Interviewer: What surface of the target does this antibody Fv cover?

Designer: The target is a bacterial protein of the low molecular weight protein tyrosine phosphatase family. The Fv lies across two helices and a charged loop, reaching toward the N-terminus. All structures and outcomes here are computed predictions, with no laboratory measurement behind them.

Interviewer: The target sequence is: MHGNPINILFVCSRNQWRSPTAERIYRKDDRFNVRSAGVSASARKRVPDRDITWADVIIAMDSSHADRLRPMIRRTLSQVTLHTLDVPDLYQFMDPELVNLLRDRIEGVFT

The starting Fv, numbered sequentially along each chain, is: VH: EVQLVESGGGLVQPGGSLRLSCAASGFTINFYRMSWVRQAPGKGLEWVSVIRARGQTHYADSVKGRFTISRHNSKNTLYLQMNSLRAEDTAVYYCARDQFALDVWGQGTTVTVSS VL: DIVMTQSPSFLSASVGDRVTITCRASQGLEDDDLAWYQQKPGKAPKLLIYAVRVLQSGVPSRFSGSGSGTEFTLTISSLQPEDFATYYCQQYENLPSQTFGQGTKLEIK

In silico complex, binder last:
């Protein structure tokens, strides 16, 4: 009767702009449960192993984030699917252009 | 084409019942929040009810206990069962999909509650 | 519940004017979950703006949104004849009790 939400982890470098924006715009979307994190040592929230094992899909904001994630995914033995967007580091949190770009790219993953 | 089409409106006496339908196409309703919003003649928009993807339902105080929102997933159809209708329930009833606000609306179906 | 109050309720303006409609929330919207809708006579509402300032696809760039906390604005930078409509704000932060403003009817001279 009810759909099962997809667990999505959004990942960028510092978890300040791109991945927190994705989390904010999708947190009330009943299709998904969402979290965000960063791969940098200086990230606001660094990617914990528990988020990798929790996720059905990891969406990295660009290929450098995905490259950092691949060994972490292997280490956790997770069966998570990794997608890479092409979202440049040009925007601050909730910038309307970033919101539109993220919405366009993320919806493309699930169609 | 994402589309919502309401039906089932009409003239009904006070105390009566009516069931509205909202057929969805171009997306699967059980993955989204779906809402009913009404508009009395010459008045503003009033949120009525929502059903969440996981099946939780919520109602405006003005209709709680009288109206029931539901859906039929294989028919991709949303319903509003309206019981104990009152004159103040007279309105155009819209169904709407809730993704980043109410982004898709039907054309509405008119309910008139009158002796 | 968060009560949304619009001002003005009625506005008359000329083509080319800059128009501003204000929406006030009875409590601050911490996450900026605020939308604007346009409704023309006999038609369903149409989403214009969500998240305070993000334009929905297909909405002309003369429409813009701003604000935070308790006060939000919809601006039409150069009014066009097709902008004759009623405009509603909506908070969707406090689910499930989503609430609309009472509407602002915009008349073009």
């Amino acid at each position: 009767m009810h759909g099962n939400p997809i667990n999505i982890l959004f990942v960028c470098s510092r978890n300040q702009w791109r991945s927190p924006t994705a989390e904010r715009i999708y947190r009330k979307d009943d299709r998904f449960n969402v979290r965000s994190a960063g791969v940098s040592a200086s990230a606001r929230k660094r990617v914990p192993d528990r988020d990798i094992t929790w996720a059905d899909v990891i969406i990295a904001m660009d290929s450098s984030h995905a490259d950092r994630l691949r060994p972490m995914i292997r280490r956790t033995l997770s069966q998570v699917t990794l997608h890479t967007l092409d979202v440049p580091d040009l925007y601050q949190f909730m910038d309307p252009e970033l919101v539109n770009l993220l919405r366009d790219r993320i919806e493309g993953v699930f169609t | 084409e994402v589309q919502l089409v309401e039906s089932g409106g009409g003239l009904v006496q006070p105390g009566g019942s009516l069931r509205l339908s909202c057929a969805a196409s171009g997306f699967t309703i059980n993955f989204y929040r779906m809402s009913w919003v009404r508009q009395a003649p010459g008045k503003g928009l009033e949120w009525v009810s929502v059903i969440r993807a996981r099946g939780q339902t919520h109602y405006a105080d003005s209709v709680k206990g009288r109206f029931t929102i539901s859906r039929h997933n294989s028919k991709n159809t949303l319903y509003l069962q309206m019981n104990s209708l009152r004159a103040e329930d007279t309105a155009v009833y819209y169904c709407a999909r809730d993704q980043f606000a109410l982004d898709v609306w039907g054309q509405g179906t008119t309910v008139t509650v009158s002796s | 519940d968060i009560v949304m109050t619009q001002s003005p309720s009625f506005l008359s303006a000329s083509v080319g004017d800059r128009v501003t409609i204000t929406c006030r929330a009875s409590q601050g919207l911490e996450d900026d979950d605020l939308a604007w809708y346009q409704q023309k006579p006999g038609k369903a509402p149409k989403l214009l703006i969500y998240a305070v300032r993000v334009l929905q696809s297909g909405v002309p760039s003369r429409f813009s949104g701003s604000g935070s906390g308790t006060e939000f604005t919809l601006t039409i930078s150069s009014l066009q004849p097709e902008d004759f409509a009623t405009y509603y704000c909506q908070q969707y932060e406090n689910l499930p009790s989503q609430t609309f403003g009472q509407g602002t009817k915009l008349e073009i001279k």

What happens with VH Y32E plus VL R53Y and Y92V?

Designer: That mutant is a large predicted loss. In the parent sequence, our best design so far, VH Tyr32 rests against target Arg31, VL Arg53 meets target Pro96, and the VL Tyr92 backbone hydrogen-bonds to target Lys28. The mutant has no reliable placement, and no single change can be blamed.

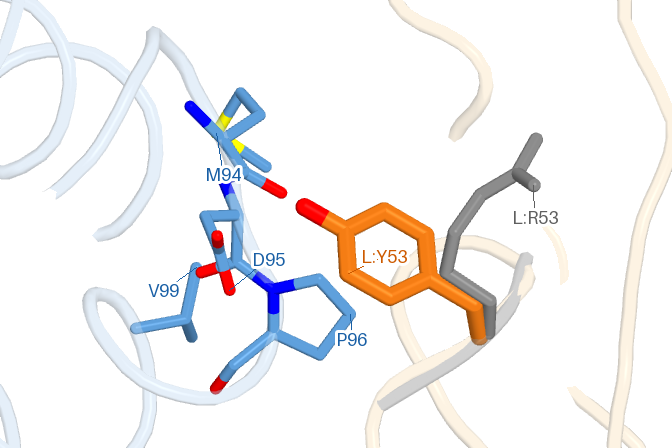
VL R53Y is overlaid on the parent pose near target Pro96 and Val99, with the old side chain gray, the new one orange and target residues blue. In every panel, a dashed line is a polar contact in that particular model; some don't hold up in repeat predictions, and the text doesn't count them.

Interviewer: What about VH F100R, in CDR-H3?

Designer: It brings a large predicted loss. VH Phe100 lies against target Tyr26 and Arg103, while arginine leaves the pose uncertain. A positive charge beside that target arginine is probably unwelcome.

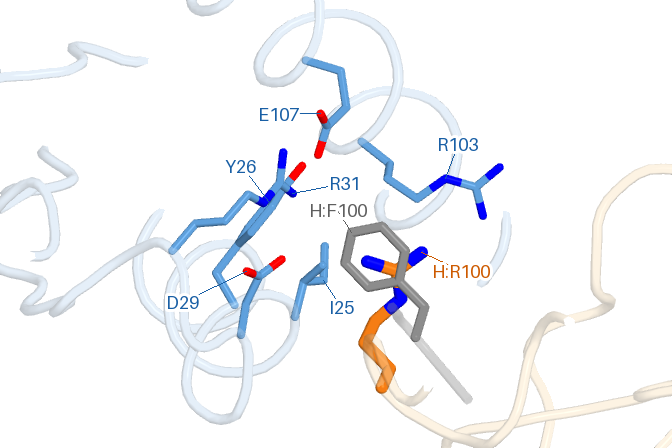
VH F100R is shown with target Tyr26, Arg31 and Arg103.

Interviewer: And VH F100I?

Designer: A predicted gain, so it joins the parent sequence. Isoleucine keeps the contact with target Arg103 and trades Tyr26 for Ile25. An aliphatic side chain may fit between these helices better than a ring.

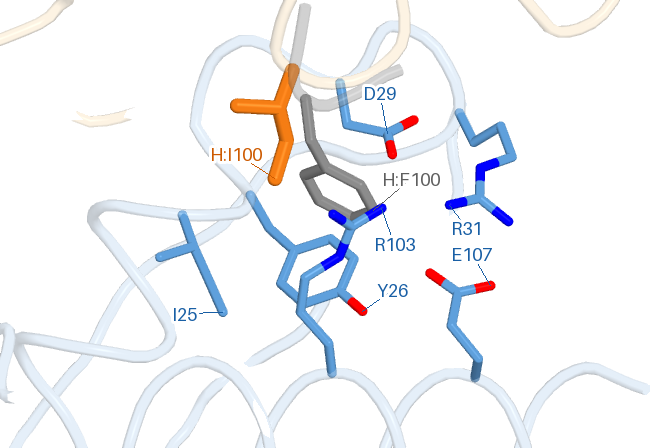
VH F100I is shown with target Ile25, Tyr26 and Arg103.

Interviewer: How does VL Q56D fare, in CDR-L2?

Designer: The prediction is essentially unchanged, so glutamine stays. Both residues only graze target Arg103, perhaps too lightly for the added negative charge to matter.

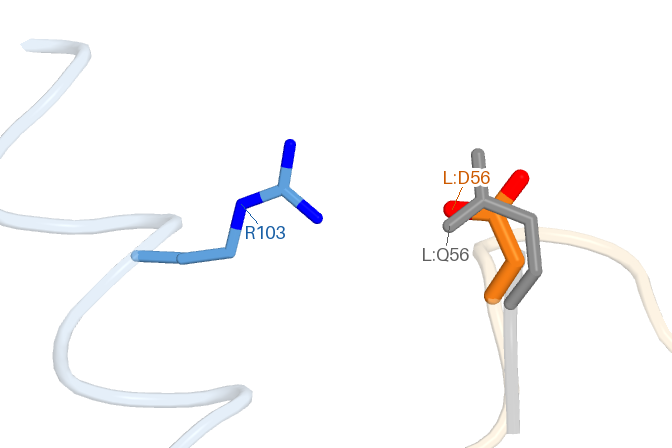
VL Q56D appears beside target Arg103.

Interviewer: What comes of VH N30S, A53V and Q99L together?

Designer: They produce a large predicted loss. Serine drops a faint contact with target His2, valine keeps the backbone hydrogen bond to target Asp30 and adds contact with Arg31, and leucine replaces a hydrogen bond to target Glu107 with packing against it and Arg103. VH Ile100 also leaves target Ile25. The individual effects cannot be separated here.

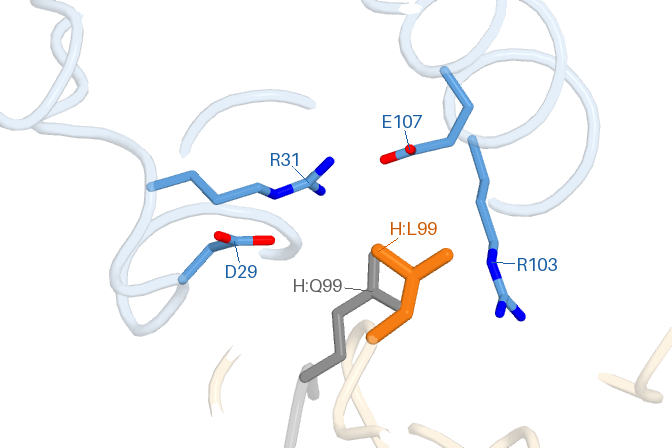
VH Q99L is drawn with target Arg103 and Glu107.

Interviewer: And VH F31V, R52I and R54K?

Designer: The predicted loss is large, with no dependable pose. In the parent sequence, VH Phe31 brushes target Asp30 and Arg31, VH Arg52 forms a salt bridge with that aspartate, and VH Arg54 leans on target Pro5. Isoleucine cannot keep the bridge, which may contribute.

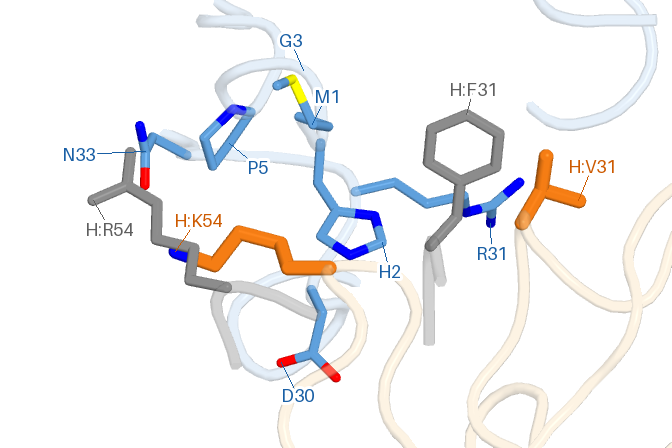
VH R54K and F31V appear near target Pro5, Asp30 and Arg31.

Interviewer: What does VH N30S do alone?

Designer: It is neutral in the prediction and is not kept. This CDR-H1 position loses its light touch on target His2, and VH Arg71 loses its hydrogen bond to the same histidine, so both contacts seem dispensable.

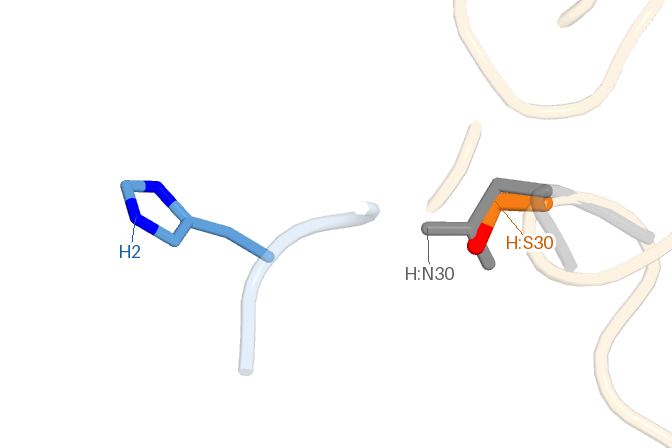
VH N30S is shown beside target His2.

Interviewer: Suppose VH N30S and A53V come with VH I100M?

Designer: A large predicted loss follows. Serine again leaves target His2, valine retains the contacts with target Asp30, and methionine touches target Ile25 but not Arg103. VL Asp31 also stops packing against target Arg24. VH A53V is a suspect, since it recurs in losing mutants, but it is not tested alone.

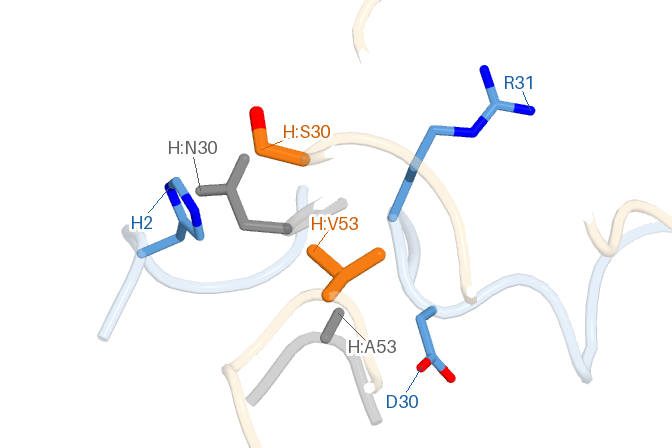
VH A53V and N30S are drawn with target His2, Asp30 and Arg31.

Interviewer: How about VH R54N and I100V with VL D33P?

Designer: This is a large predicted loss, without a trustworthy pose. The changes affect VH Arg54 against target Pro5, VH Ile100 against target Ile25 and Arg103, and the salt bridges from VL Asp33 to target Arg27 and Lys28. Proline removes that charge and could also distort CDR-L1.

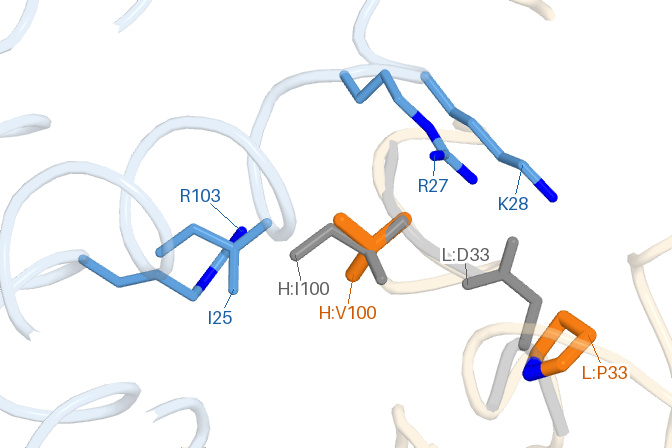
VH I100V and VL D33P appear with target Ile25, Arg27, Lys28 and Arg103.

Interviewer: What about VL L29I?

Designer: It comes out as a predicted loss. Neither residue makes lasting contact with the target, so the contacts do not explain it. The different branching might alter the shape of CDR-L1.

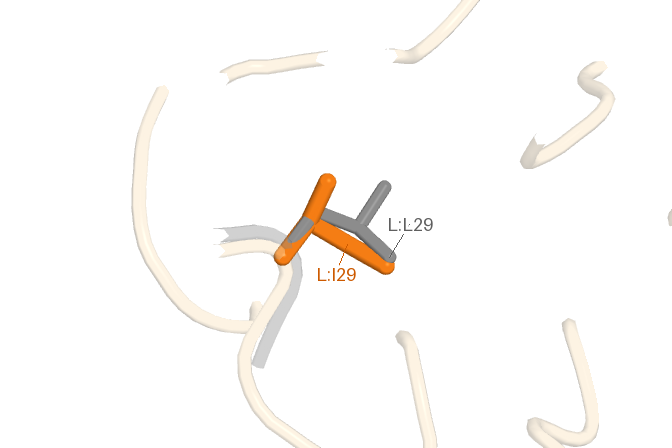
VL L29I is shown with no target residue close enough to draw.

Interviewer: And VH R54Y with VL R53W and L95S?

Designer: Together they give a large predicted loss. The original side chains sit against target Pro5, Pro96 and Lys28, respectively, and the mutant cannot be placed reliably. The rings may fit poorly, or serine may be too small to cover the lysine.

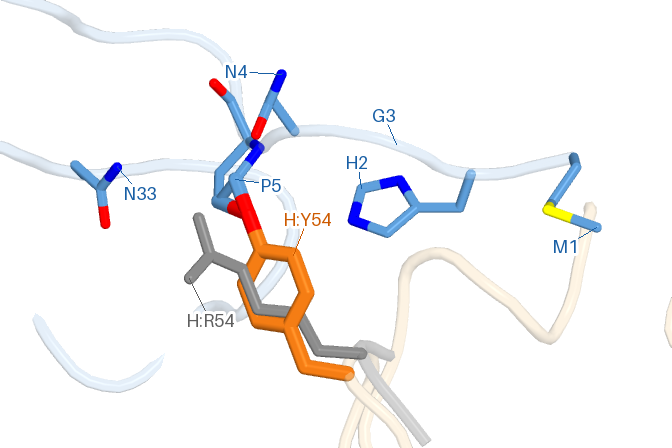
VH R54Y is drawn near target Gly3, Asn4 and Pro5.

Interviewer: What does VL P96D do in CDR-L3?

Designer: It causes a predicted loss. Neither residue holds onto the target, but elsewhere VH Gln99 and Ile100 give up target Glu107 and Ile25, respectively, and both meet target Asp29. The proline may support the neighboring loops.

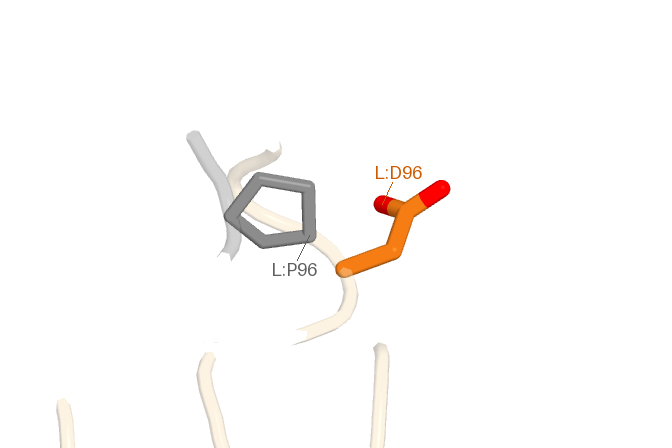
VL P96D appears with no target residue within drawing range.

Interviewer: How do VH R52N and A53N fare with VL D31G?

Designer: The result is a predicted loss. At VH position 52, the salt bridge to target Asp30 becomes a hydrogen bond, while position 53 moves to target Asp29 and Arg31. Glycine removes the VL salt bridges to target Arg24 and Arg27. The Fv shifts, and VH Arg33 also loses its bridge to target Asp30, so reduced charge pairing is a plausible cause.

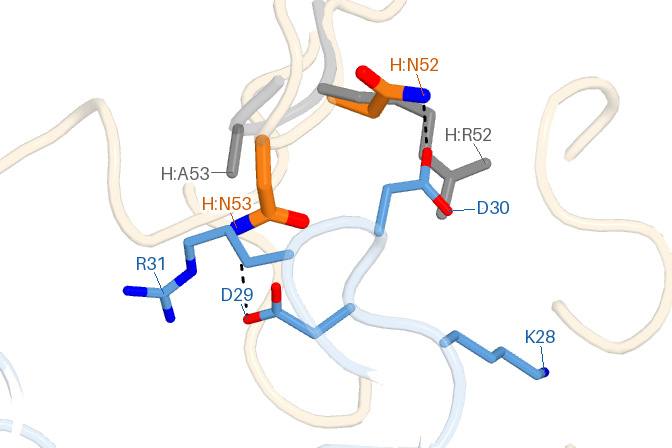
VH A53N and R52N are shown near target Asp29, Asp30 and Arg31, with the parent overlaid on the new pose.

Interviewer: What about VL L55Q?

Designer: The prediction hardly moves, and leucine stays. Either residue merely skims target Asn100. VH Arg71 again loses its bond to target His2 without evident cost.

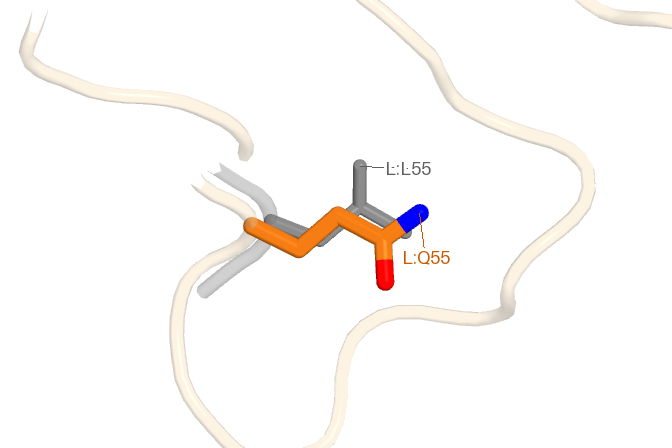
VL L55Q is shown with no target residue near enough to draw.

Interviewer: And VL L55A?

Designer: Again there is no appreciable predicted difference, and the parent sequence stands. Alanine grazes target Asn100 as leucine does, suggesting that this side chain contributes little.

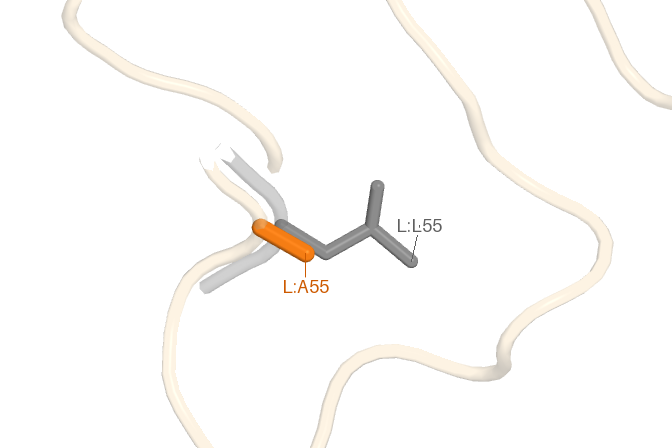
VL L55A appears without any target residue in drawing range.

Interviewer: What happens with VL D33I, L55M and L95Q?

Designer: They lead to a large predicted loss and an unresolved pose. In the parent sequence, VL Asp33 pairs with target Arg27 and Lys28, and VL Leu95 lies against that lysine. Since VL position 55 tolerates other substitutions, disruption around this basic patch is the likelier cause.

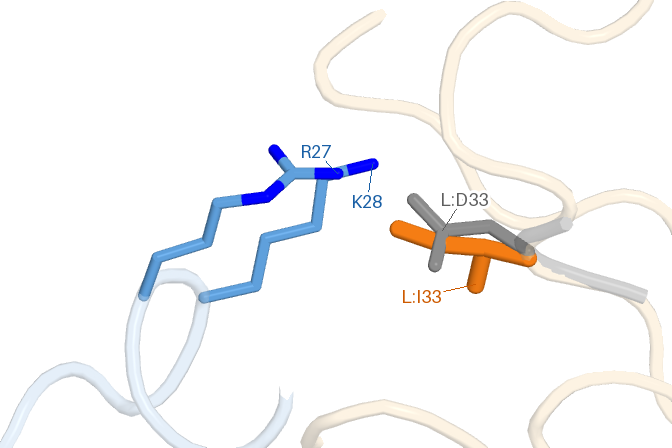
VL D33I is overlaid on the parent pose beside target Arg27 and Lys28.

Interviewer: How about VH Q99L and I100M with VL Q56D?

Designer: This mutant is a large predicted gain and becomes the parent sequence. VH Leu99 exchanges the hydrogen bond to target Glu107 for packing against it and Arg103. VH Met100 reaches target Tyr26 as well as Ile25 and Arg103, and VL Asp56 turns a glancing contact with target Arg103 into a salt bridge.

The Fv also shifts. VH Asn30 gains a backbone hydrogen bond with target Met1, and VH Phe31 settles against target Met1 and Ile6, while VH Arg33 loses its bonds to target Lys28 and Asp30. Each change appears earlier in a neutral or losing mutant, so none earns the credit alone. They may cooperate by covering the hydrocarbon stem of target Arg103 while pairing its charged tip.

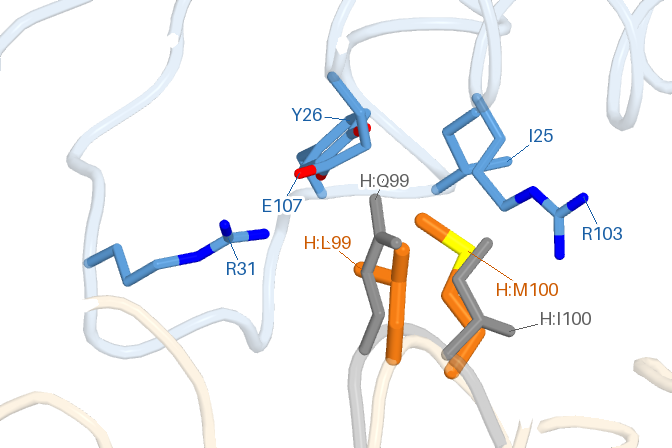
VH Q99L and I100M appear with target Ile25, Tyr26, Arg103 and Glu107, with the parent overlaid on the new pose.

Interviewer: And VH L99R with VL Y50F and E93Q?

Designer: That is a large predicted loss. VH Arg99 abandons leucine's packing for target Asp29 and sits near target Arg31 and Arg103, which probably repel it. VL Phe50 touches target Val99 and Arg103 but lacks tyrosine's hydrogen bond to Asn100. VL Gln93 keeps the backbone bond to target Lys28. The pose moves, taking VH Phe31 off target Ile6 and Phe32.

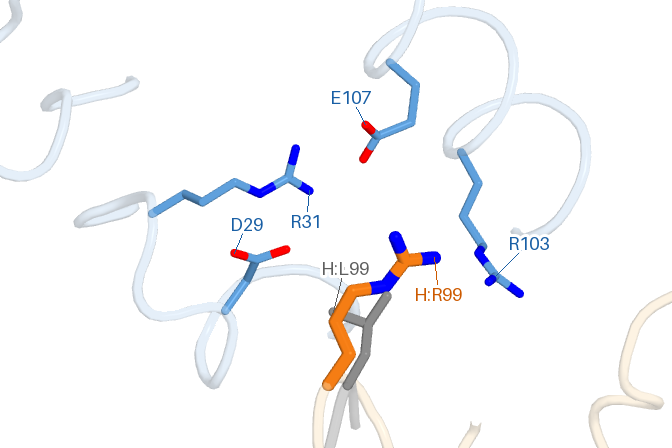
VH L99R is shown among target Asp29, Arg31, Arg103 and Glu107, with the parent overlaid on the new pose.

Interviewer: Which design is best overall?

Designer: The one carrying VH Q99L, VH F100M and VL Q56D, a large predicted gain over the start with a confidently modelled interface. Its sequence is: VH: EVQLVESGGGLVQPGGSLRLSCAASGFTINFYRMSWVRQAPGKGLEWVSVIRARGQTHYADSVKGRFTISRHNSKNTLYLQMNSLRAEDTAVYYCARDLMALDVWGQGTTVTVSS VL: DIVMTQSPSFLSASVGDRVTITCRASQGLEDDDLAWYQQKPGKAPKLLIYAVRVLDSGVPSRFSGSGSGTEFTLTISSLQPEDFATYYCQQYENLPSQTFGQGTKLEIK

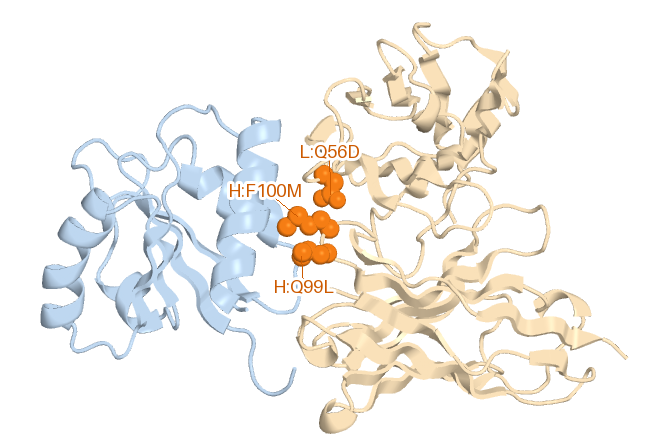
The whole final complex shows the target in pale blue, the binder in pale orange and side chains that differ from the start as orange spheres.

Interviewer: So what does this target want from a binder?

Designer: The predictions favor aliphatic side chains at VH positions 99 and 100, against target Ile25, Tyr26, Arg103 and Glu107, combined with an aspartate at VL position 56 to pair with that arginine. They also favor keeping VL Asp31 and Asp33 opposite the basic patch of target Arg27 and Lys28.

Around that center, the best model has aromatic VH Phe31 against target Met1, Ile6, Phe32 and Phe110, VH Arg52, Ala53 and Arg54 along the target's Asp30 loop and N-terminus, and VL Tyr50 bonded to target Asn100. Support for most of these positions comes from combined changes, so their separate importance is uncertain.

The predictions argue against arginine at VH position 100, probably also at 99, and possibly against extra bulk at VH position 53. VH position 30 and VL position 55 look tolerant in the earlier pose, whereas VL Leu29 and Pro96 are worth keeping even without steady target contacts.